A tryptophan lies among the helices that form the binding site on the target, a DUF29 domain-containing protein from Niveispirillum. The site also presents several leucines, a proline-containing loop, and a mixture of acidic residues and arginines.

Target sequence: MMDTILYERDFHAWALEQASALRKLAEERVNLPLDLPHLIEEVEYLANNELDVVEGNLTQVILHLLKLEWSAEVQPRRHWRAETAAFRANAHRRLRRSPTVRGRIDLASLYDDARRQLSEASPEIGQSLSDEPPYTLDQVLDRDWFPANRLGISDEH

Starting minibinder, 65 residues: SGEYDDEIDRLFERLFRRFSKYVKDDDERREIVAEIISLLMSGDTKALLEFLQKVLEKLERERRR

A model of the two together, with the target as the first chain:
């Protein structure tokens, strides 16, 4: 009953608060129920899953933005832009439910993952990629933002 | 603590030992966990028992297809 507003406004934050409350209950040696540690683990899993879903989608956004910036291929660009839009939509949908996730996104790690994936598919591009993330989190999340192509390829936008 | 406490413990263990196998849908997991926490914190052990029984019965039906 208490915290129903937080559950609806920010599930990630609500779940973290529940895990903390349950750990305190366990420390006070309440005799009910027997399987409190497993409940705590499940609540923590749910909290972390909010972040994992956002980060998984944003890794794909970064990968596709890198392809759009670096690839010489013209034919797949419309498909990559459409997929980028879908991944951004998925990330935004989850962030609406769990807005505090945004402050926990590890952009450098997501870039490292995207860079590794691209390097496996296109070693020449991989060798040219910066060690530092080339896009800000705001750019990654911006539904209207795409990088310029380094070879001058245009999508008529 | 009586008869309800022992059965709650058994149902809790049965559910949470295999929760990831029983409940694959994230929204369903979220809703079940939230209701369990609400009932636990309210102290309504009869309602908690009834909810656990209902959840497990539903999940057993879905496994049989």
């Amino acid at each position: 009953m208490m915290d129903t507003i937080l559950y609806e406004r920010d599930f990630h934050a609500w779940a973290l608060e529940q895990a903390s409350a349950l750990r305190k209950l366990a420390e006070e040696r309440v005799n009910l129920p027997l399987d409190l540690p497993h409940l705590i683990e499940e609540v923590e899993y749910l909290a972390n899953n909010e972040l994992d879903v956002v980060e998984g989608n944003l890794t794909q956004v970064i990968l596709h933005l890198l392809k759009l910036e670096w690839s010489a291929e013209v034919q797949p660009r419309r498909h990559w832009r459409a997929e980028t839009a879908a991944f951004r939509a998925n990330a935004h949908r989850r962030l609406r439910r769990s807005p505090t996730v945004r402050g926990r996104i590890d952009l450098a790690s997501l870039y490292d993952d995207a860079r590794r994936q691209l390097s496996e598919a296109s070693p020449e591009i991989g060798q040219s990629l910066s060690d530092e993330p080339p896009y800000t989190l705001d750019q990654v999340l911006d539904r209207d933002w795409f990088p310029a192509n380094r070879l001058g390829i245009s999508d008529e936008h | 603590s009586g008869e309800y406490d022992d059965e709650i413990d058994r149902l809790f263990e049965r559910l949470f030992r295999r929760f990831s196998k029983y409940v694959k849908d994230d929204d369903e997991r979220r809703e079940i966990v939230a209701e369990i926490i609400s009932l636990l914190m309210s102290g309504d052990t009869k309602a908690l028992l009834e909810f656990l029984q209902k959840v497990l019965e539903k999940l057993e039906r879905e496994r049989r297809r």

Phe12 and Phe16 of the binder's first helix rest on target Leu39, while its second helix runs from target Arg97 past Trp14 to Leu22. All structures here, and every gain, loss or lack of change, are computed rather than measured. Each candidate is compared with the parent sequence, the best design so far, and its replacements are kept only if it ranks higher.

## Candidate 1

F12Y with T45S ranks far lower. In the binder, Phe12 lies against target Asp35 and Leu39, whereas Tyr12 finds no stable partner. The binder docks differently, bringing Ser45 of its third helix onto target Leu22. The tyrosine hydroxyl may suit the site poorly, but neither replacement is isolated.

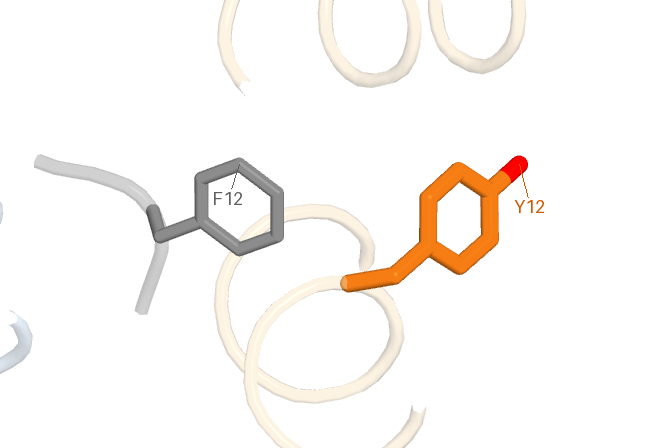
F12Y, with the old binder overlaid on the new pose (old side chain gray, new orange); target residues, blue elsewhere, are too distant to draw. In every panel, a dashed line is a polar contact in that particular model; the text goes by what most predictions agree on, which may be fewer bonds.

## Candidate 2

A34I, in the second helix, is predicted to be very damaging. Isoleucine retains alanine's contacts with target Tyr7 and Trp14 and adds Met2, so lost contacts are not the explanation. Its branching near the backbone may fit awkwardly against the aromatic rings.

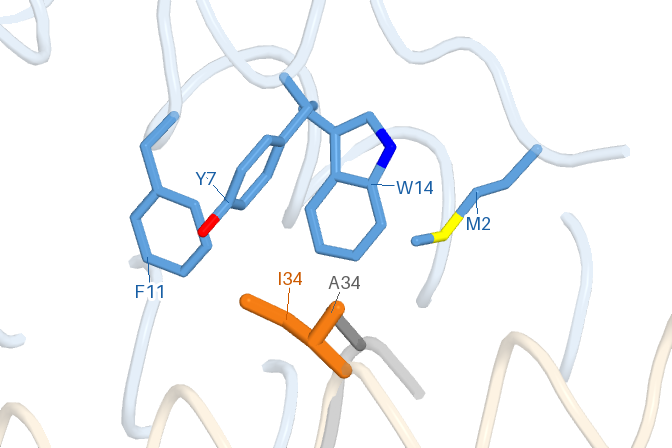
A34I with target Met2, Tyr7, Phe11 and Trp14.

## Candidate 3

Predicted binding is reduced by D9L with T45I. Binder Leu9 covers target Pro33, Leu34 and Asp35, a loop the aspartate only grazes, while position 45 remains without a lasting contact. The added packing leaves the decline unexplained.

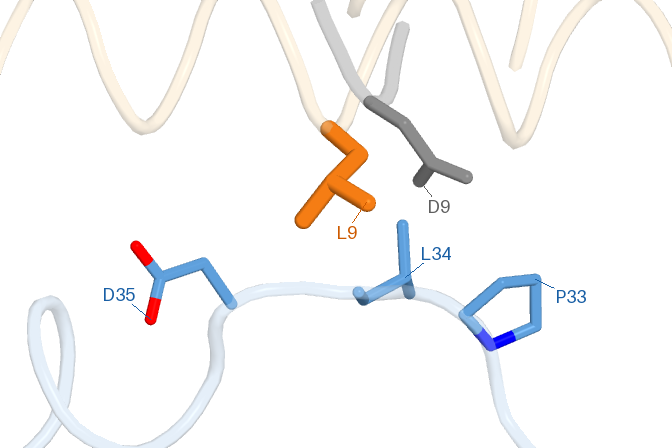
D9L with target Pro33, Leu34 and Asp35.

## Candidate 4

The pair I8N and A34G is computed to be strongly unfavorable, and no reliable complex emerges. Glycine removes the methyl group facing target Tyr7 and Trp14 and tends to weaken helices. Binder Ile8 has no steady target contact, but its loss could disturb the fold.

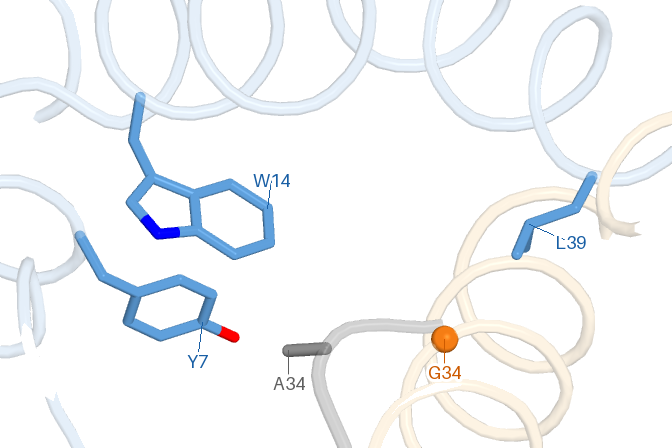
A34G overlaid on the parent pose, with target Tyr7, Trp14 and Leu39.

## Candidate 5

R30K ranks higher and enters the parent sequence. The arginine, on the second helix, hydrogen-bonds to target Tyr7 but lies against the similarly charged Arg97. Lysine gives up that bond, stays on target Phe11 and forms a salt bridge with Glu50. This pairing probably accounts for the gain, although target Arg94 and Arg97 are close by.

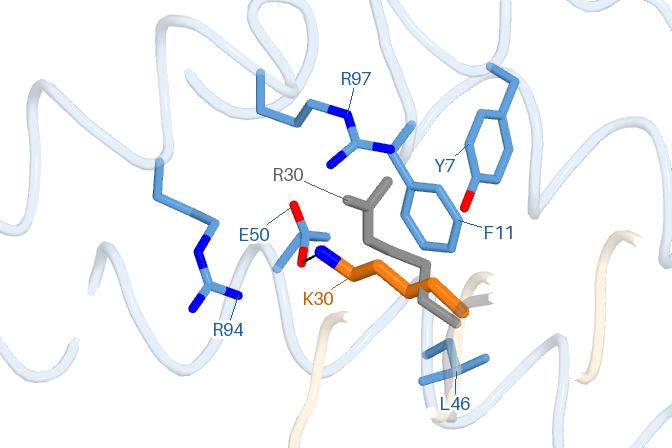
R30K with target Tyr7, Phe11, Glu50, Arg94 and Arg97.

## Candidate 6

Together, F12Y and I37Q are predicted to diminish binding sharply, and the binder cannot be placed with confidence. Its Ile37 normally sits against target Gln18, Leu22 and Leu39. Both replacements add polar groups where the binder meets leucines, and burying these is likely to be costly.

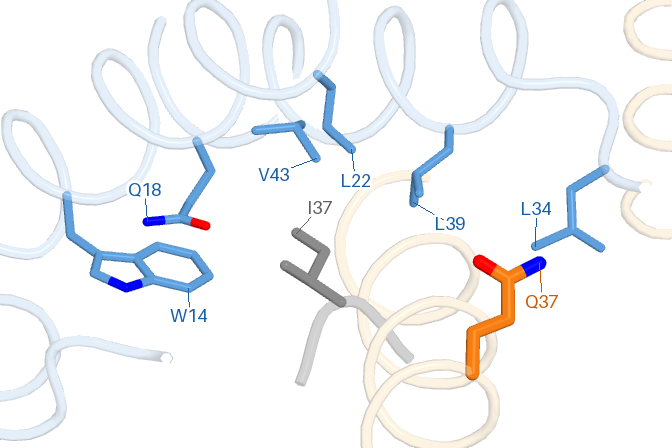
I37Q overlaid on the parent pose, with target Gln18, Leu22 and Leu39.

## Candidate 7

The charge reversal K30E is computed to be unfavorable. Glutamate pairs with target Arg97, but the bridge to Glu50 disappears, as does one between binder Asp26 and target Arg94. Relieving repulsion from the arginines apparently does not repay these losses.

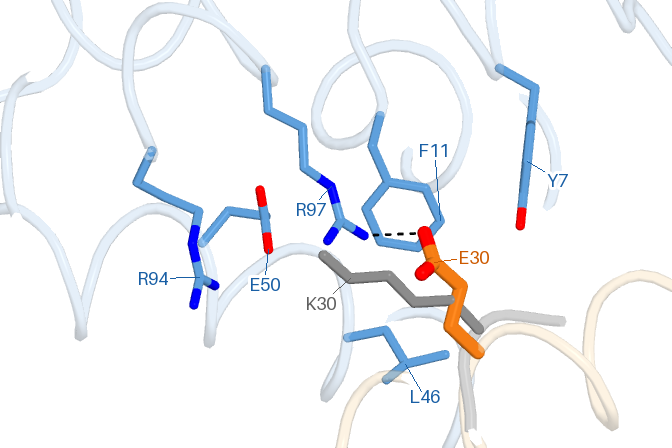
K30E with target Glu50, Arg94 and Arg97.

## Candidate 8

With F12N and M41L, predicted binding is greatly reduced. Binder Asn12 touches target Leu34 and Asp35 but no longer reaches Leu39. Binder Leu41 loses methionine's contact with target Leu22 and only brushes Leu25. Either loss of nonpolar packing could contribute.

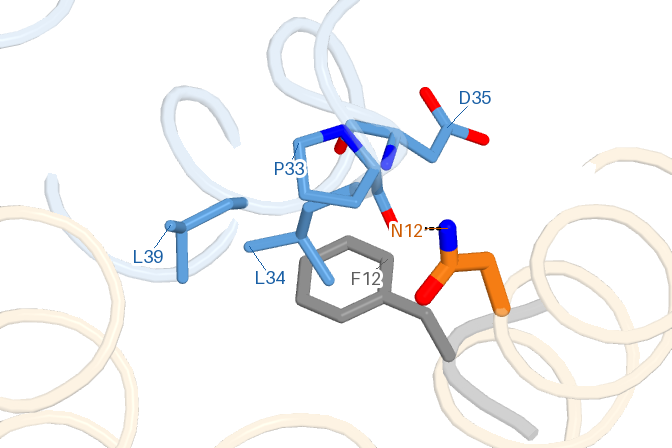
F12N with target Pro33, Leu34, Asp35 and Leu39.

## Candidate 9

D5E and F16W leave predicted binding essentially unchanged. Tryptophan meets the same target residues as phenylalanine, His38, Leu39 and Glu42, and binder Glu5 settles against target Pro33. The larger ring seems to find nothing further to engage.

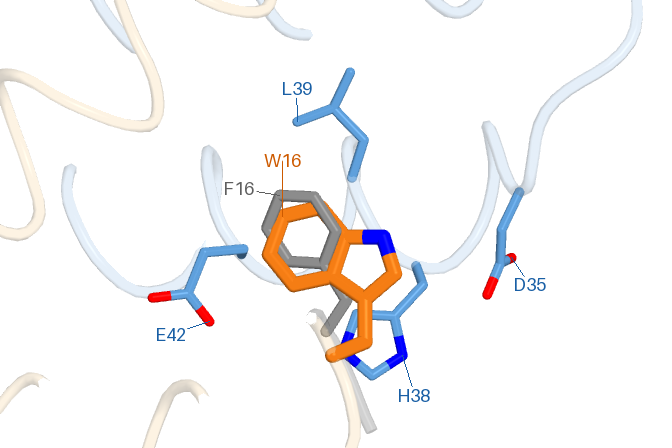
F16W with target His38, Leu39 and Glu42.

## Candidate 10

Combining E13N with D26E is predicted to boost binding, and both are carried forward. Binder Asn13 begins to touch target Asp35, and removing a negative charge near that aspartate may help. Binder Glu26 preserves the hydrogen bond to target Asn49 and the salt bridge to Arg94, despite approaching Glu50. The two contributions cannot be separated.

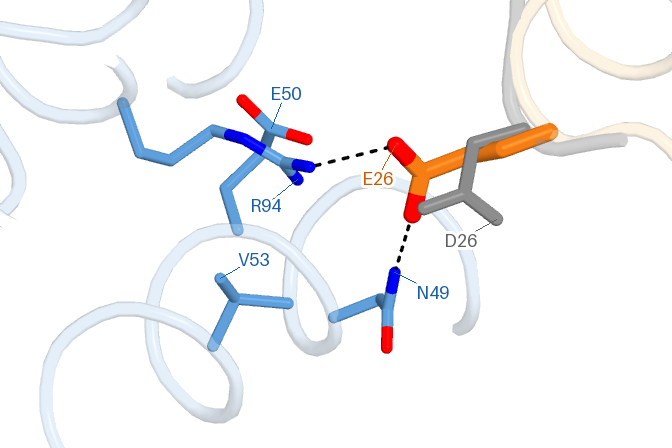
D26E with target Asn49, Glu50 and Arg94.

## Candidate 11

I37V and L40V are predicted to be tolerated, without gain. On the binder's second helix, Val37 keeps target Gln18, Leu22 and Leu39 but loses Met2, while Val40 keeps target Leu34 but loses Leu25. Repacking nearby, including binder Ile36 against target Leu39, may compensate.

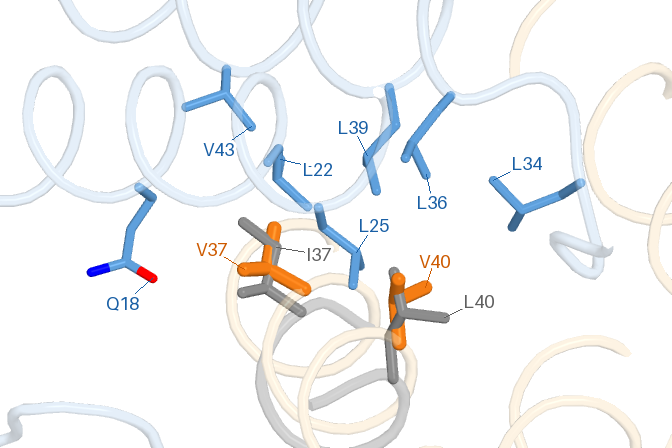
I37V and L40V with target Leu22, Leu25, Leu34 and Leu39.

## Candidate 12

The candidate bearing F19L and L40E ranks much lower. Binder Leu19 scarcely reaches target Glu42, on which the phenylalanine rests. Binder Glu40 leaves target Leu25 and lies among Pro33, Leu34 and Leu36, plausibly too nonpolar a setting for a carboxylate.

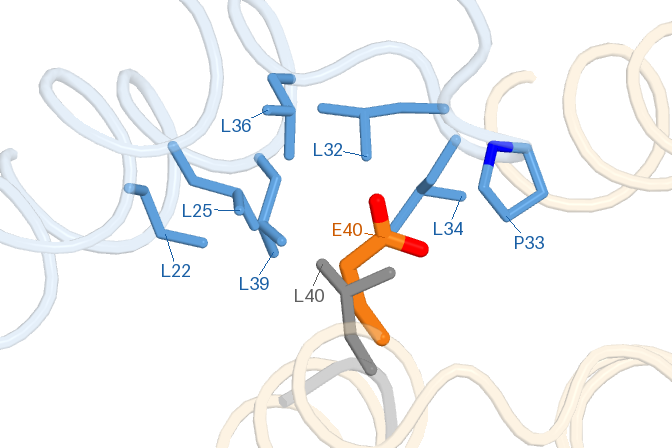
L40E with target Leu25, Pro33, Leu34 and Leu36.

## Candidate 13

R17E with the reversion K30R is predicted to diminish binding. Binder Arg30 again lies against target Arg97 without a bridge to Glu50, consistent with the earlier preference for lysine. Position 17 loses only a glancing contact with target His38.

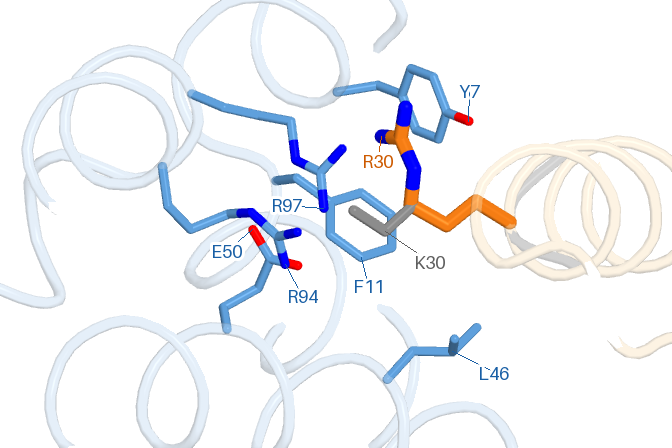
K30R with target Phe11, Glu50 and Arg97.

## Candidate 14

Alone, F12N is computed to be highly unfavorable. A hydrogen bond to the backbone of target Asp35 replaces the ring's packing against Leu34, Asp35 and Leu39. A small polar group appears to be a poor substitute for this hydrophobic surface.

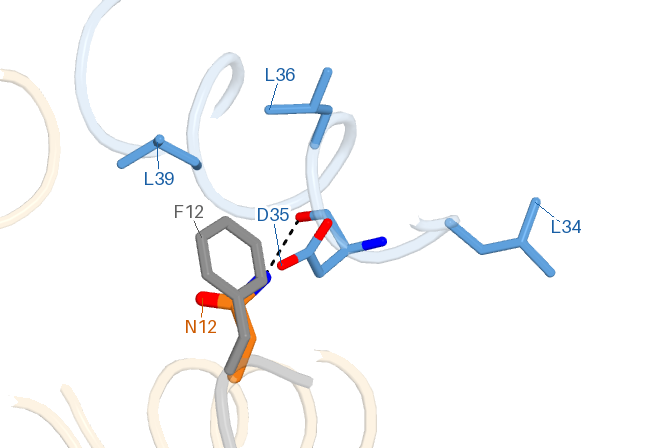
F12N with target Leu34, Asp35, Leu36 and Leu39.

## Candidate 15

K30Q with E31D ranks lower. Binder Gln30 keeps target Phe11 and Leu46 and hydrogen-bonds to Arg97, while binder Asp31 bonds to target Tyr7. These additions may be worth less than the lost salt bridge to target Glu50.

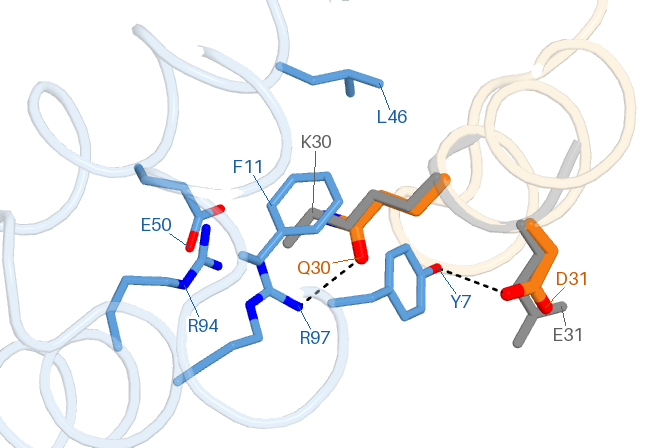
K30Q and E31D with target Tyr7, Glu50 and Arg97.

## Candidate 16

Predicted binding is about the same with A34Q and I37V. Binder Gln34 still lies on target Tyr7 and Trp14, and Val37 retains target Gln18 and Leu39 while losing Met2 and Leu22. Position 34 thus seems to accept a longer, flexible side chain, at least alongside this valine.

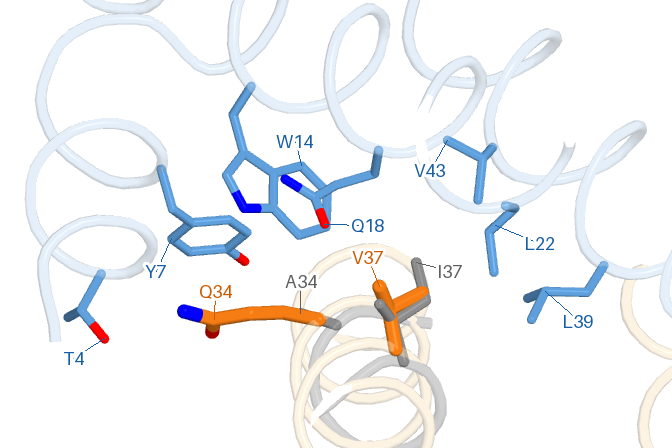
A34Q and I37V with target Tyr7, Trp14, Gln18 and Leu39.

## Candidate 17

F19I plus M41K is predicted to be damaging. Binder Ile19 largely withdraws from target Glu42. Binder Lys41 trades packing on target Ala21 and Leu22 for a salt bridge to Asp3 and a hydrogen bond to Gln18. New polar bonds again seem unable to offset lost packing.

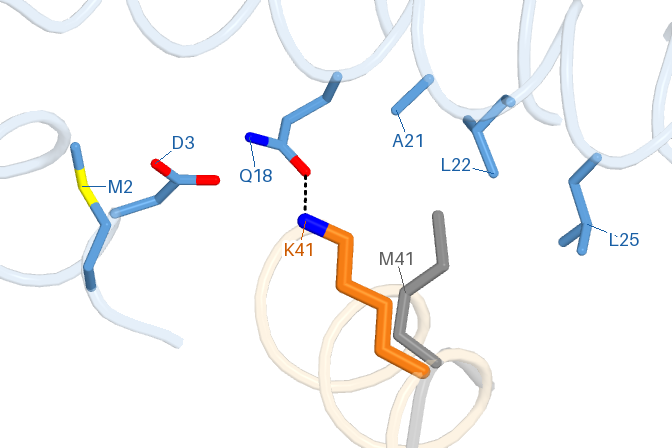
M41K with target Asp3, Gln18, Ala21 and Leu22.

## Candidate 18

Introducing I37N and M41D greatly reduces predicted binding and leaves no dependable pose. Both original side chains cover target Leu22, so short polar replacements probably deprive that patch of its hydrophobic partners.

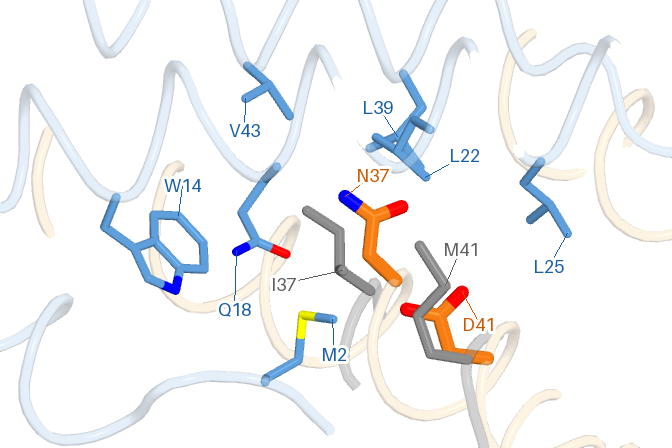
I37N and M41D overlaid on the parent pose, with target Gln18, Leu22 and Leu39.

## Candidate 19

D9V with S38Y is predicted to be advantageous, and both are kept. Local contacts change little: binder Val9 rests on target Pro33, and binder Tyr38 only skims target Met2. Elsewhere, binder Glu3 gains a salt bridge to target Arg29, and binder Tyr4 meets target Leu32 and Leu34. The benefit may therefore be indirect, and cannot be assigned to either replacement.

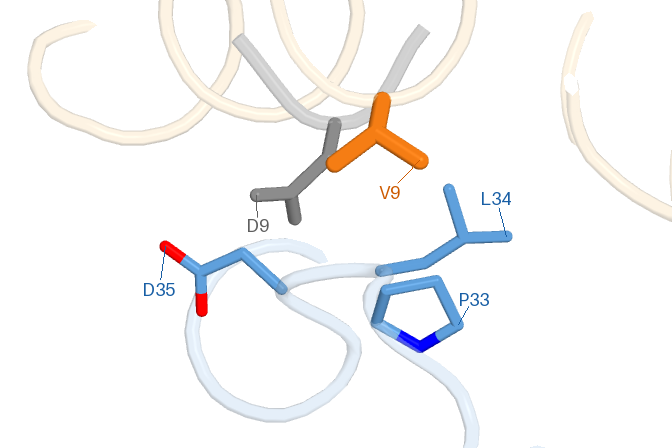
D9V with target Pro33, Leu34 and Asp35.

## Preferences of the site

Candidate 19 is the best design, carrying D9V, E13N, D26E, R30K and S38Y. It ranks far higher than the start, and its interface is predicted with confidence.

Final sequence: SGEYDDEIVRLFNRLFRRFSKYVKDEDERKEIVAEIIYLLMSGDTKALLEFLQKVLEKLERERRR

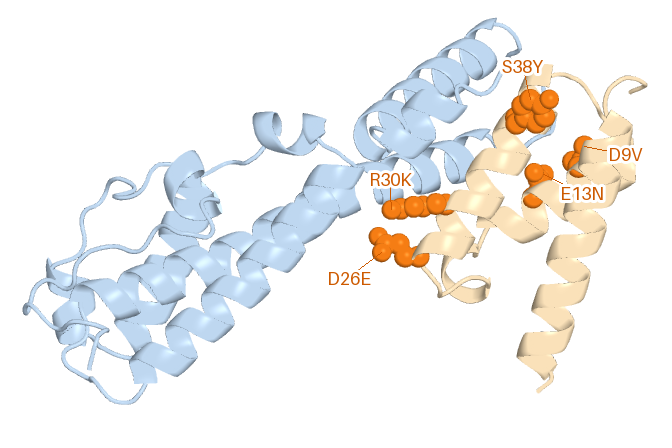
The final complex, with the target pale blue, the binder pale orange and side chains that differ from the start as orange spheres.

The predictions favor a hydrophobic center, with binder Phe12 against target Leu34 and Leu39, and nonpolar side chains at binder positions 37, 40 and 41 facing the target's leucines. Valine is tolerated at 37 and 40, and either phenylalanine or tryptophan serves at 16. Keeping Phe19 also appears favored, although it is only replaced alongside other changes. Opposite target Tyr7 and Trp14, position 34 suits alanine and can accept glutamine.

At the charged edge, the predictions favor binder Lys30 paired with target Glu50, and an acidic residue at 26 paired with target Arg94. The best design also lines the target loop with its Tyr4, Val9 and Asn13. The predictions argue against isoleucine at 34, against giving up the Glu50 bridge, and against polar replacements in the hydrophobic center, even those that add a hydrogen bond.